Q: The target is a CENP-V/GFA domain-containing protein from Gammaproteobacteria, possibly just one domain of it: MDSYDGNCGCGKVTFSLSLPKLLHQYSPRKCDCDFCVARDIAYLSDPEGLLDIECSEPLDVQRQGSDQAEFVSCPHCKSVIAATFQAREKRVGAVNAALLQARSALGESMVVSPKVLTPAQKVARWQTLWLTVKMPGGARR

The starting binder is a nanobody, numbered sequentially along its chain: QVQLVESGGGLVQAEGSLRLSCLVSGDTSKVIFMGWYRQAPGKQREFVARINSKGRTKYADSVRGRFTISKDNSKKTLYLQMGSLQPEDTAVYYCRLLRRDDYWGQGTQVTVSS

This is the structural model for those sequences.
């Protein structure tokens, strides 16, 4: 397991990403939904990985339209840190790869279209691809 | 499982020093990091310092330069050396051990008088 640091644009939110592979072995996934396209987000995850998010204030947590995922953002600068989903026993998610300090070491991004999946298929996909997320309690909605 | 027991808290005057210890018992395999967090009355628990399994450290801005995190693997003990203490450092300090599961100690009170 190697650890990689990142932060939001203003520095108020920091995180540590633990991955079983080197960064160059990962290709971030660009979601083609309107929310993610407007923000140019490419997501990074590994089911054996872990994301630990730190902030001294409650994090912003928002859903978009009918989407089941919760987007975790900086309460100050509004940078999207991760897309997450609260499964029964743990929270899973994928981190915004642009926020990694070592982001230049990542492989080439690829476009994906999860929007063609049913709600149940999306949840199944997240549970097989996304990493474990740890974050402070007391999120703002 | 894992148990964490903090010690070394107490009352200290401003500009003083304290050393916190966290004794770890149980299975310490596959630890991602250990760290110190603190919670002042009426505030959220906040990050203070962490150290990963390879010894790389990180500090909150408010404590950088004044606090030093370290560990002794042979004693299974995590340390926080706190120097130049100020009244704003008054809090309950918690030891955390993160692996797939997340473990927290009971906390130790640090009170800094002016």

Where do they meet?

A: The nanobody lies across target strands bearing Asp2, Asp5, Thr14, Ser16, Asp52, Glu54 and Lys134, and their neighboring loops, a largely acidic surface. All structures and binding effects here are computed, not measured. Each change is made to the binder's best design so far, called the template.

Q: What does p.Lys58Asn do in CDR2?

A: It ranks far better and becomes the template. Lysine only grazes target Asp5 and Thr14, whereas asparagine rests against Asp5 and hydrogen-bonds to Thr14. Binder Arg50 also gains a hydrogen bond to the target's Phe15 backbone. A short polar side chain seems to fit these strands more closely.

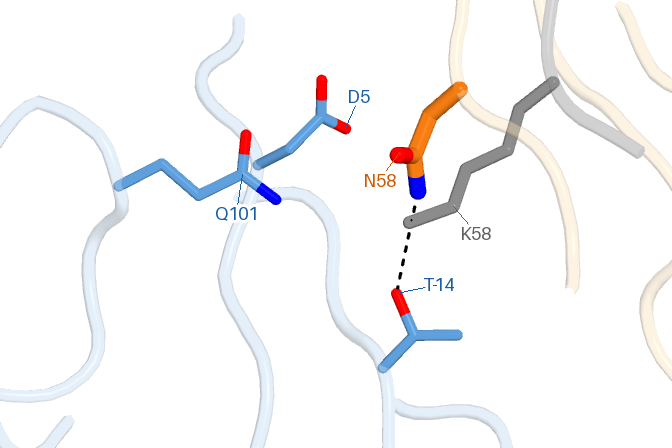
The p.Lys58Asn change beside target Asp5, Thr14 and Gln101, with the old side chain gray, the new one orange and target residues blue. In every panel, a dashed line is a polar contact in that particular model; the text follows the consensus of the predictions, so the two can differ.

Q: And p.Ser53Met, in the same loop?

A: The predicted loss is large. Serine just brushes target Met1, and methionine finds no lasting partner. Neighboring binder Asn52 loses its hydrogen bonds to target Asp2 and Ser3, so the loop may be disturbed for no return.

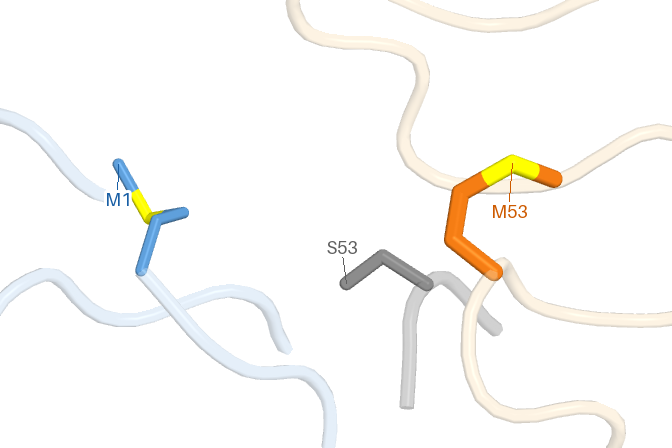
Position 53 with p.Ser53Met, near target Met1.

Q: How does p.Phe33Tyr fare in CDR1?

A: It ranks far worse. Phenylalanine lies against target Ser16 and Asp52; tyrosine keeps the Ser16 contact and hydrogen-bonds to Asp52. But binder Asn52 again lets go of target Asp2 and Ser3, which may outweigh the new bond.

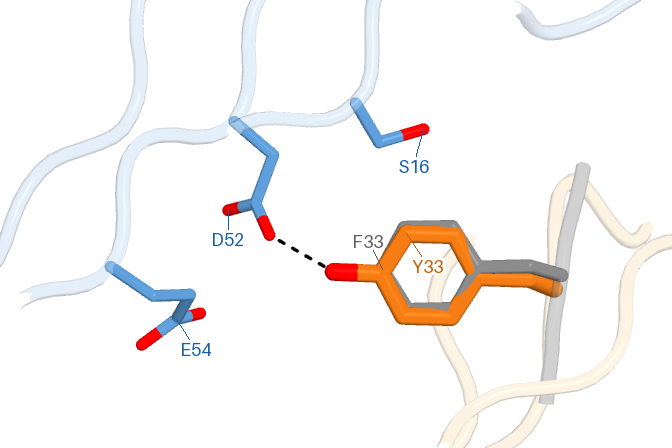
The p.Phe33Tyr change with target Ser16, Asp52 and Glu54.

Q: What about p.Leu98Arg in CDR3?

A: It is predicted to be beneficial and is carried forward. Leucine sits against target Asp52 and Lys134, while arginine forms a salt bridge with Asp52. Pairing with that acid apparently outweighs having a like charge near Lys134.

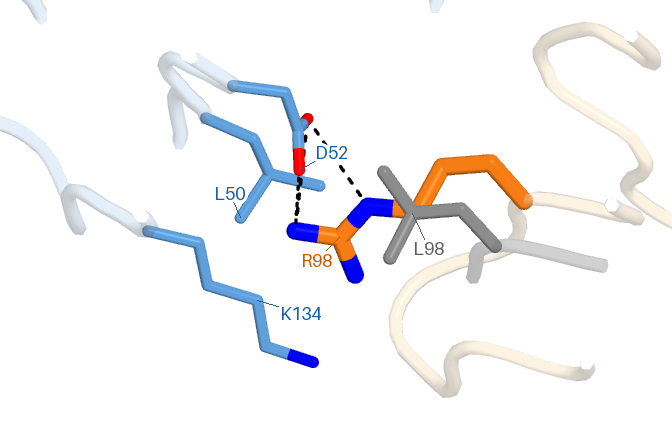
The p.Leu98Arg change among target Leu50, Asp52 and Lys134.

Q: What happens with p.Ile32Gln in CDR1?

A: This design is predicted to bind much more weakly. Isoleucine nestles against target Met1 and Ser18, and with glutamine no reliable binding arrangement emerges. A flexible polar side chain may be a poor substitute for that compact hydrophobic contact.

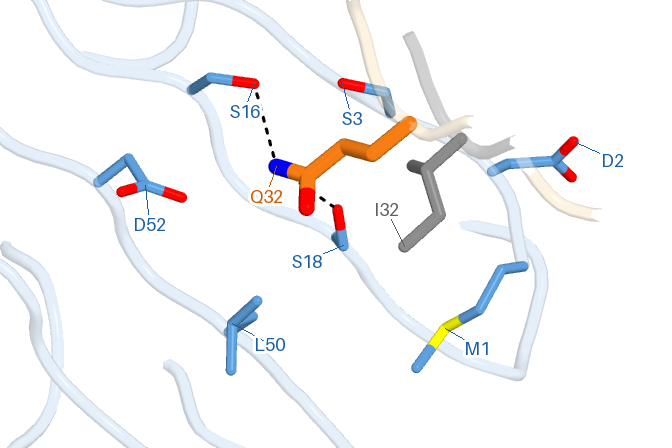
The p.Ile32Gln change, with target residues including Met1, Ser18 and Leu50.

Q: And p.Asn52Asp in CDR2?

A: It is predicted to be strongly deleterious. Asparagine hydrogen-bonds to target Asp2 and the Ser3 backbone; aspartate makes only a bond to Ser3. Binder Lys54 and Arg56 also lose hold of Asp2. The swap removes a hydrogen-bond donor and puts a negative charge beside an acid, plausibly explaining the result.

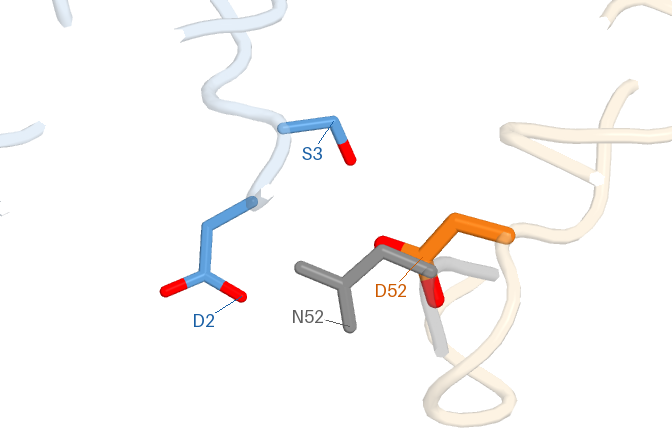
The p.Asn52Asp change beside target Asp2 and Ser3.

Q: What does p.Asn52Leu do there?

A: It ranks far worse, and the complex cannot be modelled with confidence. Leucine is similar in size to asparagine, but its side chain cannot hydrogen-bond to target Asp2 or Ser3, suggesting that the amide matters.

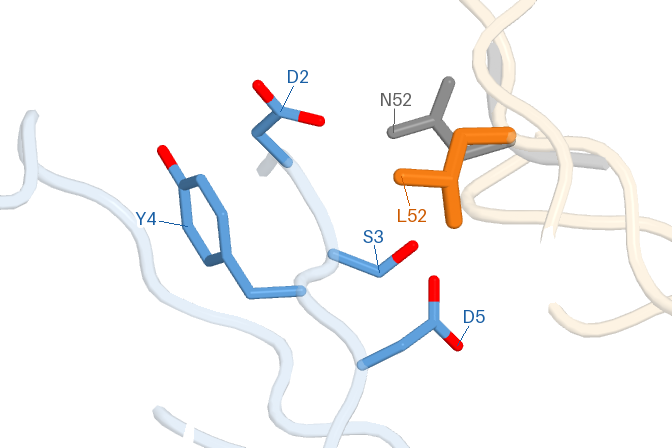
The p.Asn52Leu variant laid onto the earlier design's pose, near target Asp2, Ser3, Tyr4 and Asp5.

Q: How about p.Asn58Leu?

A: That brings a large predicted loss. Both side chains lie against target Asp5, so the direct contact explains little, though binder Asn52 loses its bond to target Asp2. The polar surroundings probably suit a short amide better than either leucine or the original long lysine.

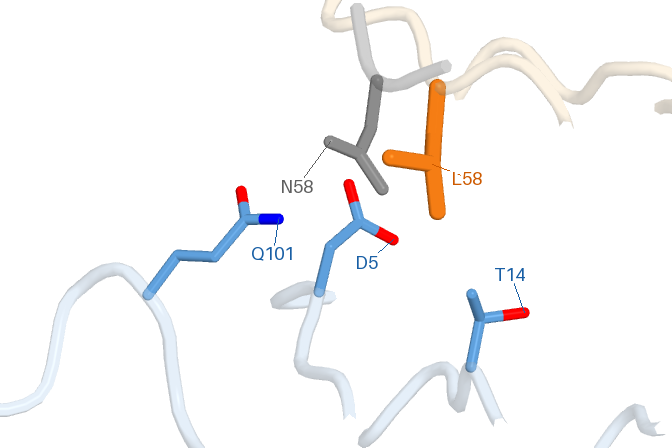
The p.Asn58Leu change with target Asp5, Thr14 and Gln101.

Q: Where does p.Ile32Asn land?

A: It ranks worse. Asparagine trades isoleucine's packing against target Met1 and Ser18 for a hydrogen bond to Ser18, while binder Asn52 and Lys54 lose contact with target Asp2. As with glutamine, polarity does not seem to replace isoleucine's fit.

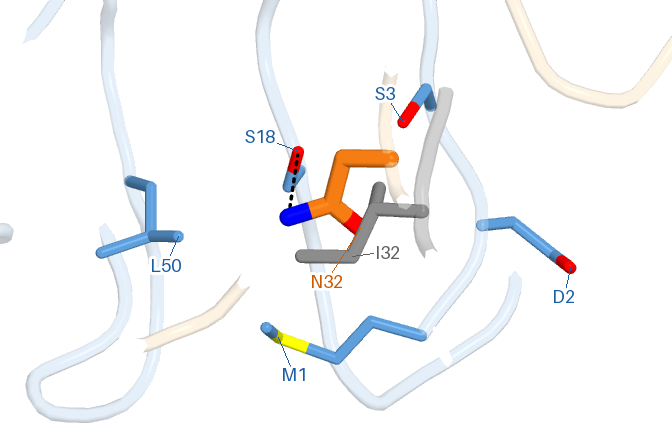
The p.Ile32Asn change near target Met1, Ser18 and Leu50.

Q: What is the effect of p.Asp102Gly in CDR3?

A: Predicted binding is far weaker, with no dependable placement on the target. Aspartate forms a salt bridge with target Lys134, despite lying near target Asp52. Glycine removes that bridge and may also loosen the loop.

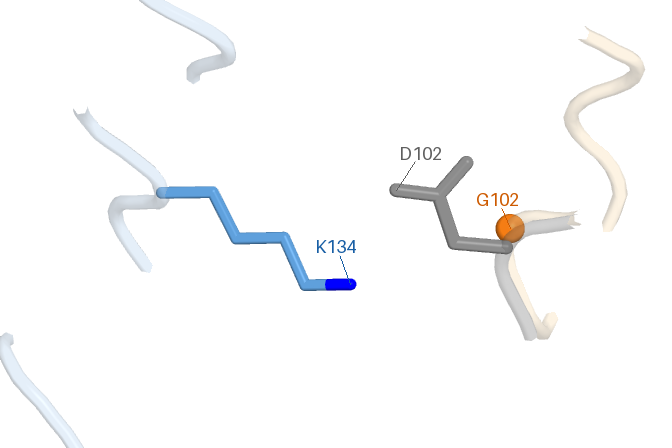
The p.Asp102Gly variant laid onto the earlier design's pose, beside target Lys134.

Q: What does p.Phe33Tyr do on the template that now carries Arg98?

A: Here it ranks better and becomes the template. Phenylalanine contacts only target Ser16 in this background; tyrosine keeps that and adds a hydrogen bond to target Asp52. This time binder Asn52 retains its bonds, and binder Asp102 no longer crowds target Asp52. The two backgrounds differ only at position 98, so tyrosine's value appears to depend on that arginine.

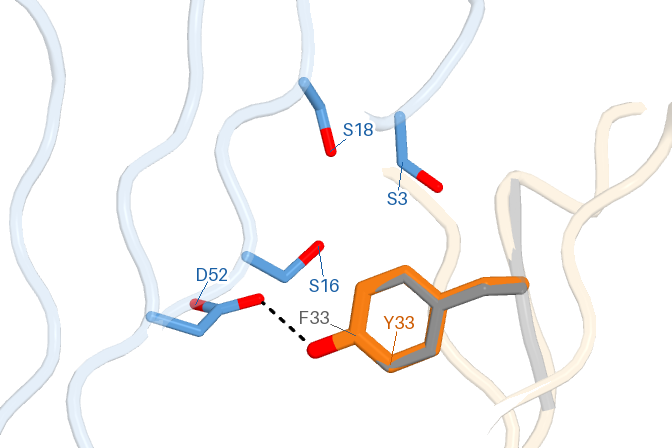
The p.Phe33Tyr change with target Ser3, Ser16, Ser18 and Asp52.

Q: And p.Ile32Leu?

A: It is predicted to be deleterious. Leucine still meets target Met1 and Ser18, and its backbone gains a hydrogen bond to target Ser3. However, binder framework residues Gln44 and Glu46 lose target Ser56, hinting that the nanobody shifts. Isoleucine's shape seems to matter as well as its hydrophobicity.

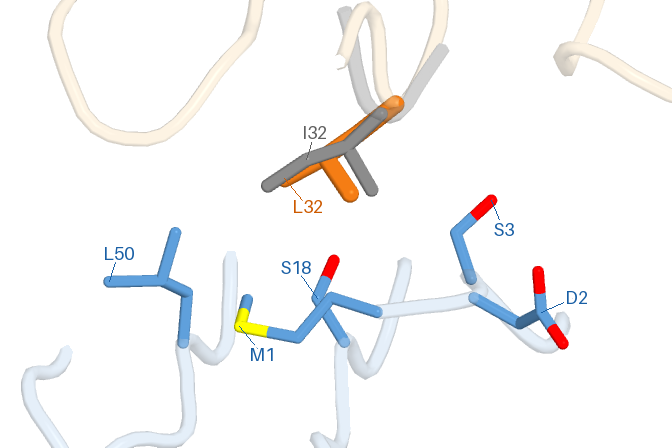
The p.Ile32Leu change near target Met1, Ser3 and Ser18.

Q: How does p.Arg100Tyr do in CDR3?

A: It is predicted to be neutral, and the template stays. Arginine's hydrogen bond to the backbone of target Glu48 gives way to ring packing against target Met1 and Leu50, apparently an even trade.

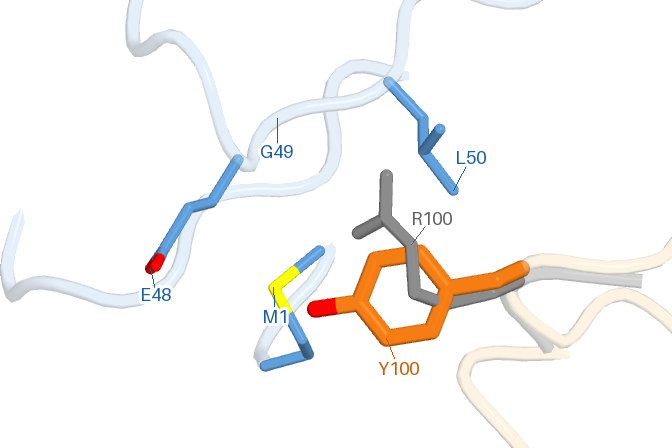
The p.Arg100Tyr change with target Met1, Glu48, Gly49 and Leu50.

Q: What about p.Arg50His in CDR2?

A: It ranks far worse, and no convincing complex is predicted. Arginine forms salt bridges with target Asp5 and Glu54, hydrogen-bonds to the Phe15 backbone and lies against Ser16. Histidine, shorter and mostly uncharged, probably cannot span those partners.

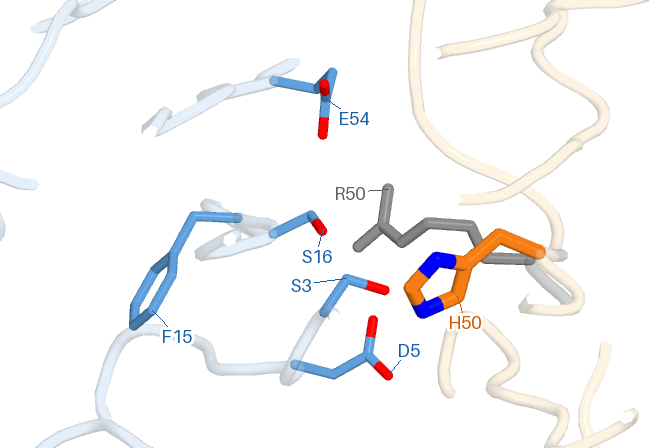
The p.Arg50His variant laid onto the earlier design's pose, near target Asp5, Phe15, Ser16 and Glu54.

Q: And p.Tyr33Asp?

A: A large loss is predicted, and the binder's placement becomes uncertain. Tyrosine covers target Ser16 and hydrogen-bonds to target Asp52. Aspartate lacks the ring that tyrosine and phenylalanine share, and its charge would likely repel Asp52.

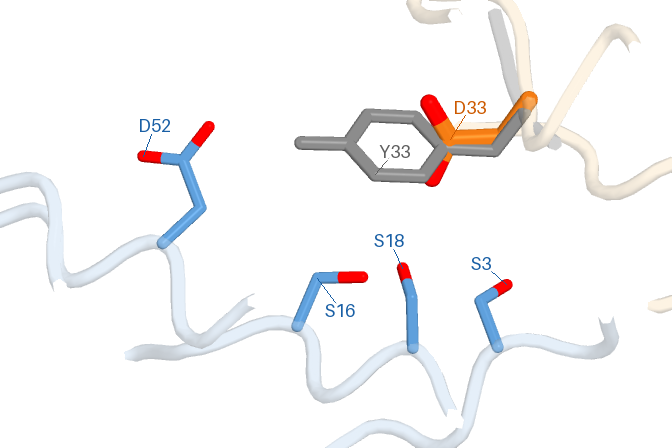
The p.Tyr33Asp change with target Ser3, Ser16, Ser18 and Asp52.

Q: What does p.Arg56His do in CDR2?

A: The design is predicted to bind more weakly. Arginine makes a salt bridge with target Asp2 and a hydrogen bond to the Ser3 backbone, while histidine holds no persistent contact. The framework's contacts with target Ser56 also go. Reach and positive charge both seem useful here.

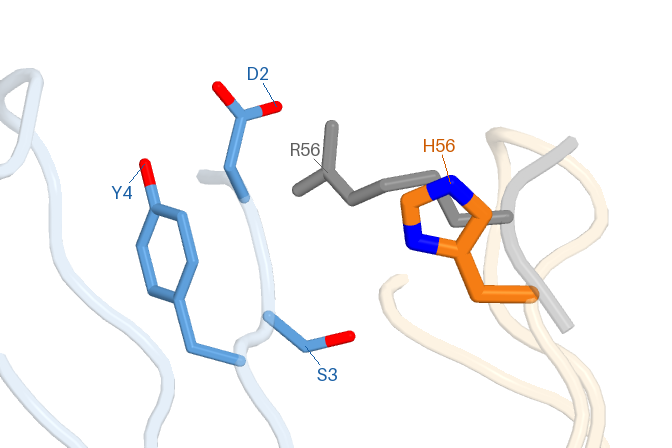
The p.Arg56His change beside target Asp2, Ser3 and Tyr4.

Q: How does p.Ser53Phe compare?

A: It ranks about level with the template and is not kept. Where serine skims target Met1, phenylalanine rests on target Asp2, and binder Lys54 gains a salt bridge to that acid. Bulk alone therefore seems not to explain methionine's result, although that came on an earlier template.

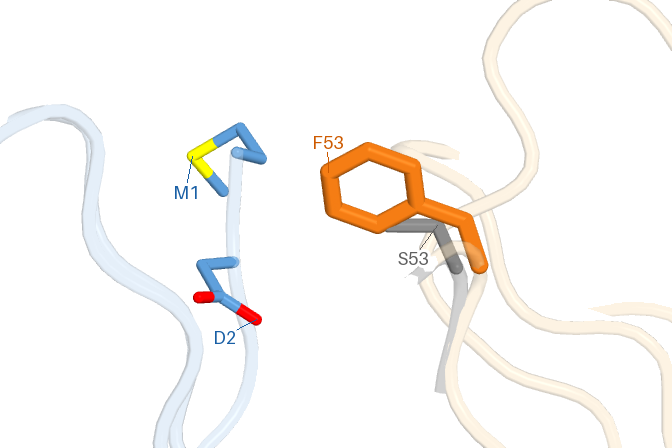
The p.Ser53Phe change near target Met1 and Asp2.

Q: And p.Asn52Leu on the template with Tyr33?

A: Again it is predicted to be strongly deleterious, with no trustworthy pose. Asparagine's hydrogen bonds to target Asp2 and the Ser3 backbone appear just as important in this background.

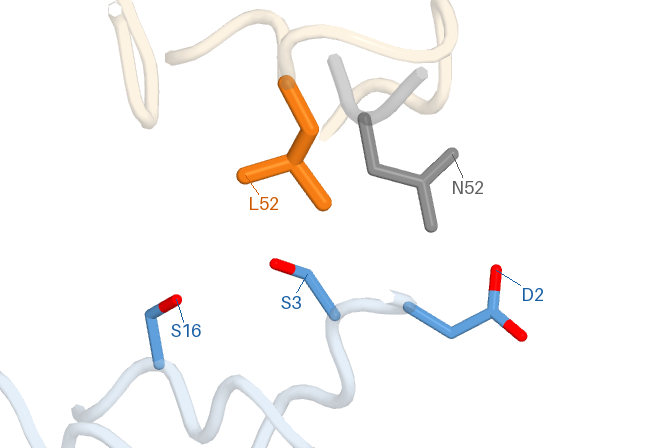
The p.Asn52Leu change with target Asp2, Ser3 and Ser16.

Q: Which design is best overall?

A: The one carrying p.Phe33Tyr/p.Lys58Asn/p.Leu98Arg, which ranks far better than the start and has a confidently predicted interface: QVQLVESGGGLVQAEGSLRLSCLVSGDTSKVIYMGWYRQAPGKQREFVARINSKGRTNYADSVRGRFTISKDNSKKTLYLQMGSLQPEDTAVYYCRLRRRDDYWGQGTQVTVSS

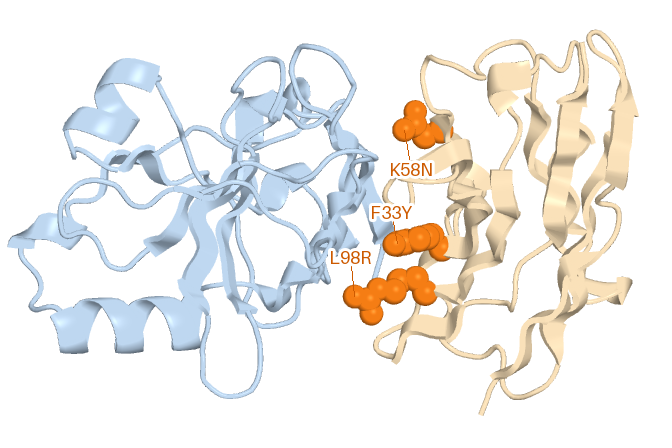
The whole final complex, target pale blue and binder pale orange, with side chains that differ from the start as orange spheres.

Q: So what does this target want from a binder?

A: The predictions favor long, positive side chains facing its acids: binder Arg50 between target Asp5 and Glu54, Arg56 at target Asp2, and Arg98 alongside the unvaried Arg96 at target Asp52. Binder Asp102 supplies the opposite charge for target Lys134.

They also favor short amides at binder positions 52 and 58. Asn52 bonds to target Asp2 and Ser3, and Asn58 lies on target Asp5 and, in the best design, bonds to target Gln101. Binder position 32 prefers isoleucine against target Met1 and Ser18, and position 33 an aromatic ring over target Ser16, with tyrosine favored only once Arg98 is present. Position 100 accepts tyrosine, and position 53 accepts phenylalanine, though methionine there ranks far worse.

The predictions argue against aspartate at binder positions 33 and 52, leucine in place of either asparagine, histidine in place of Arg50 or Arg56, glycine at 102, and any of the tried replacements for Ile32.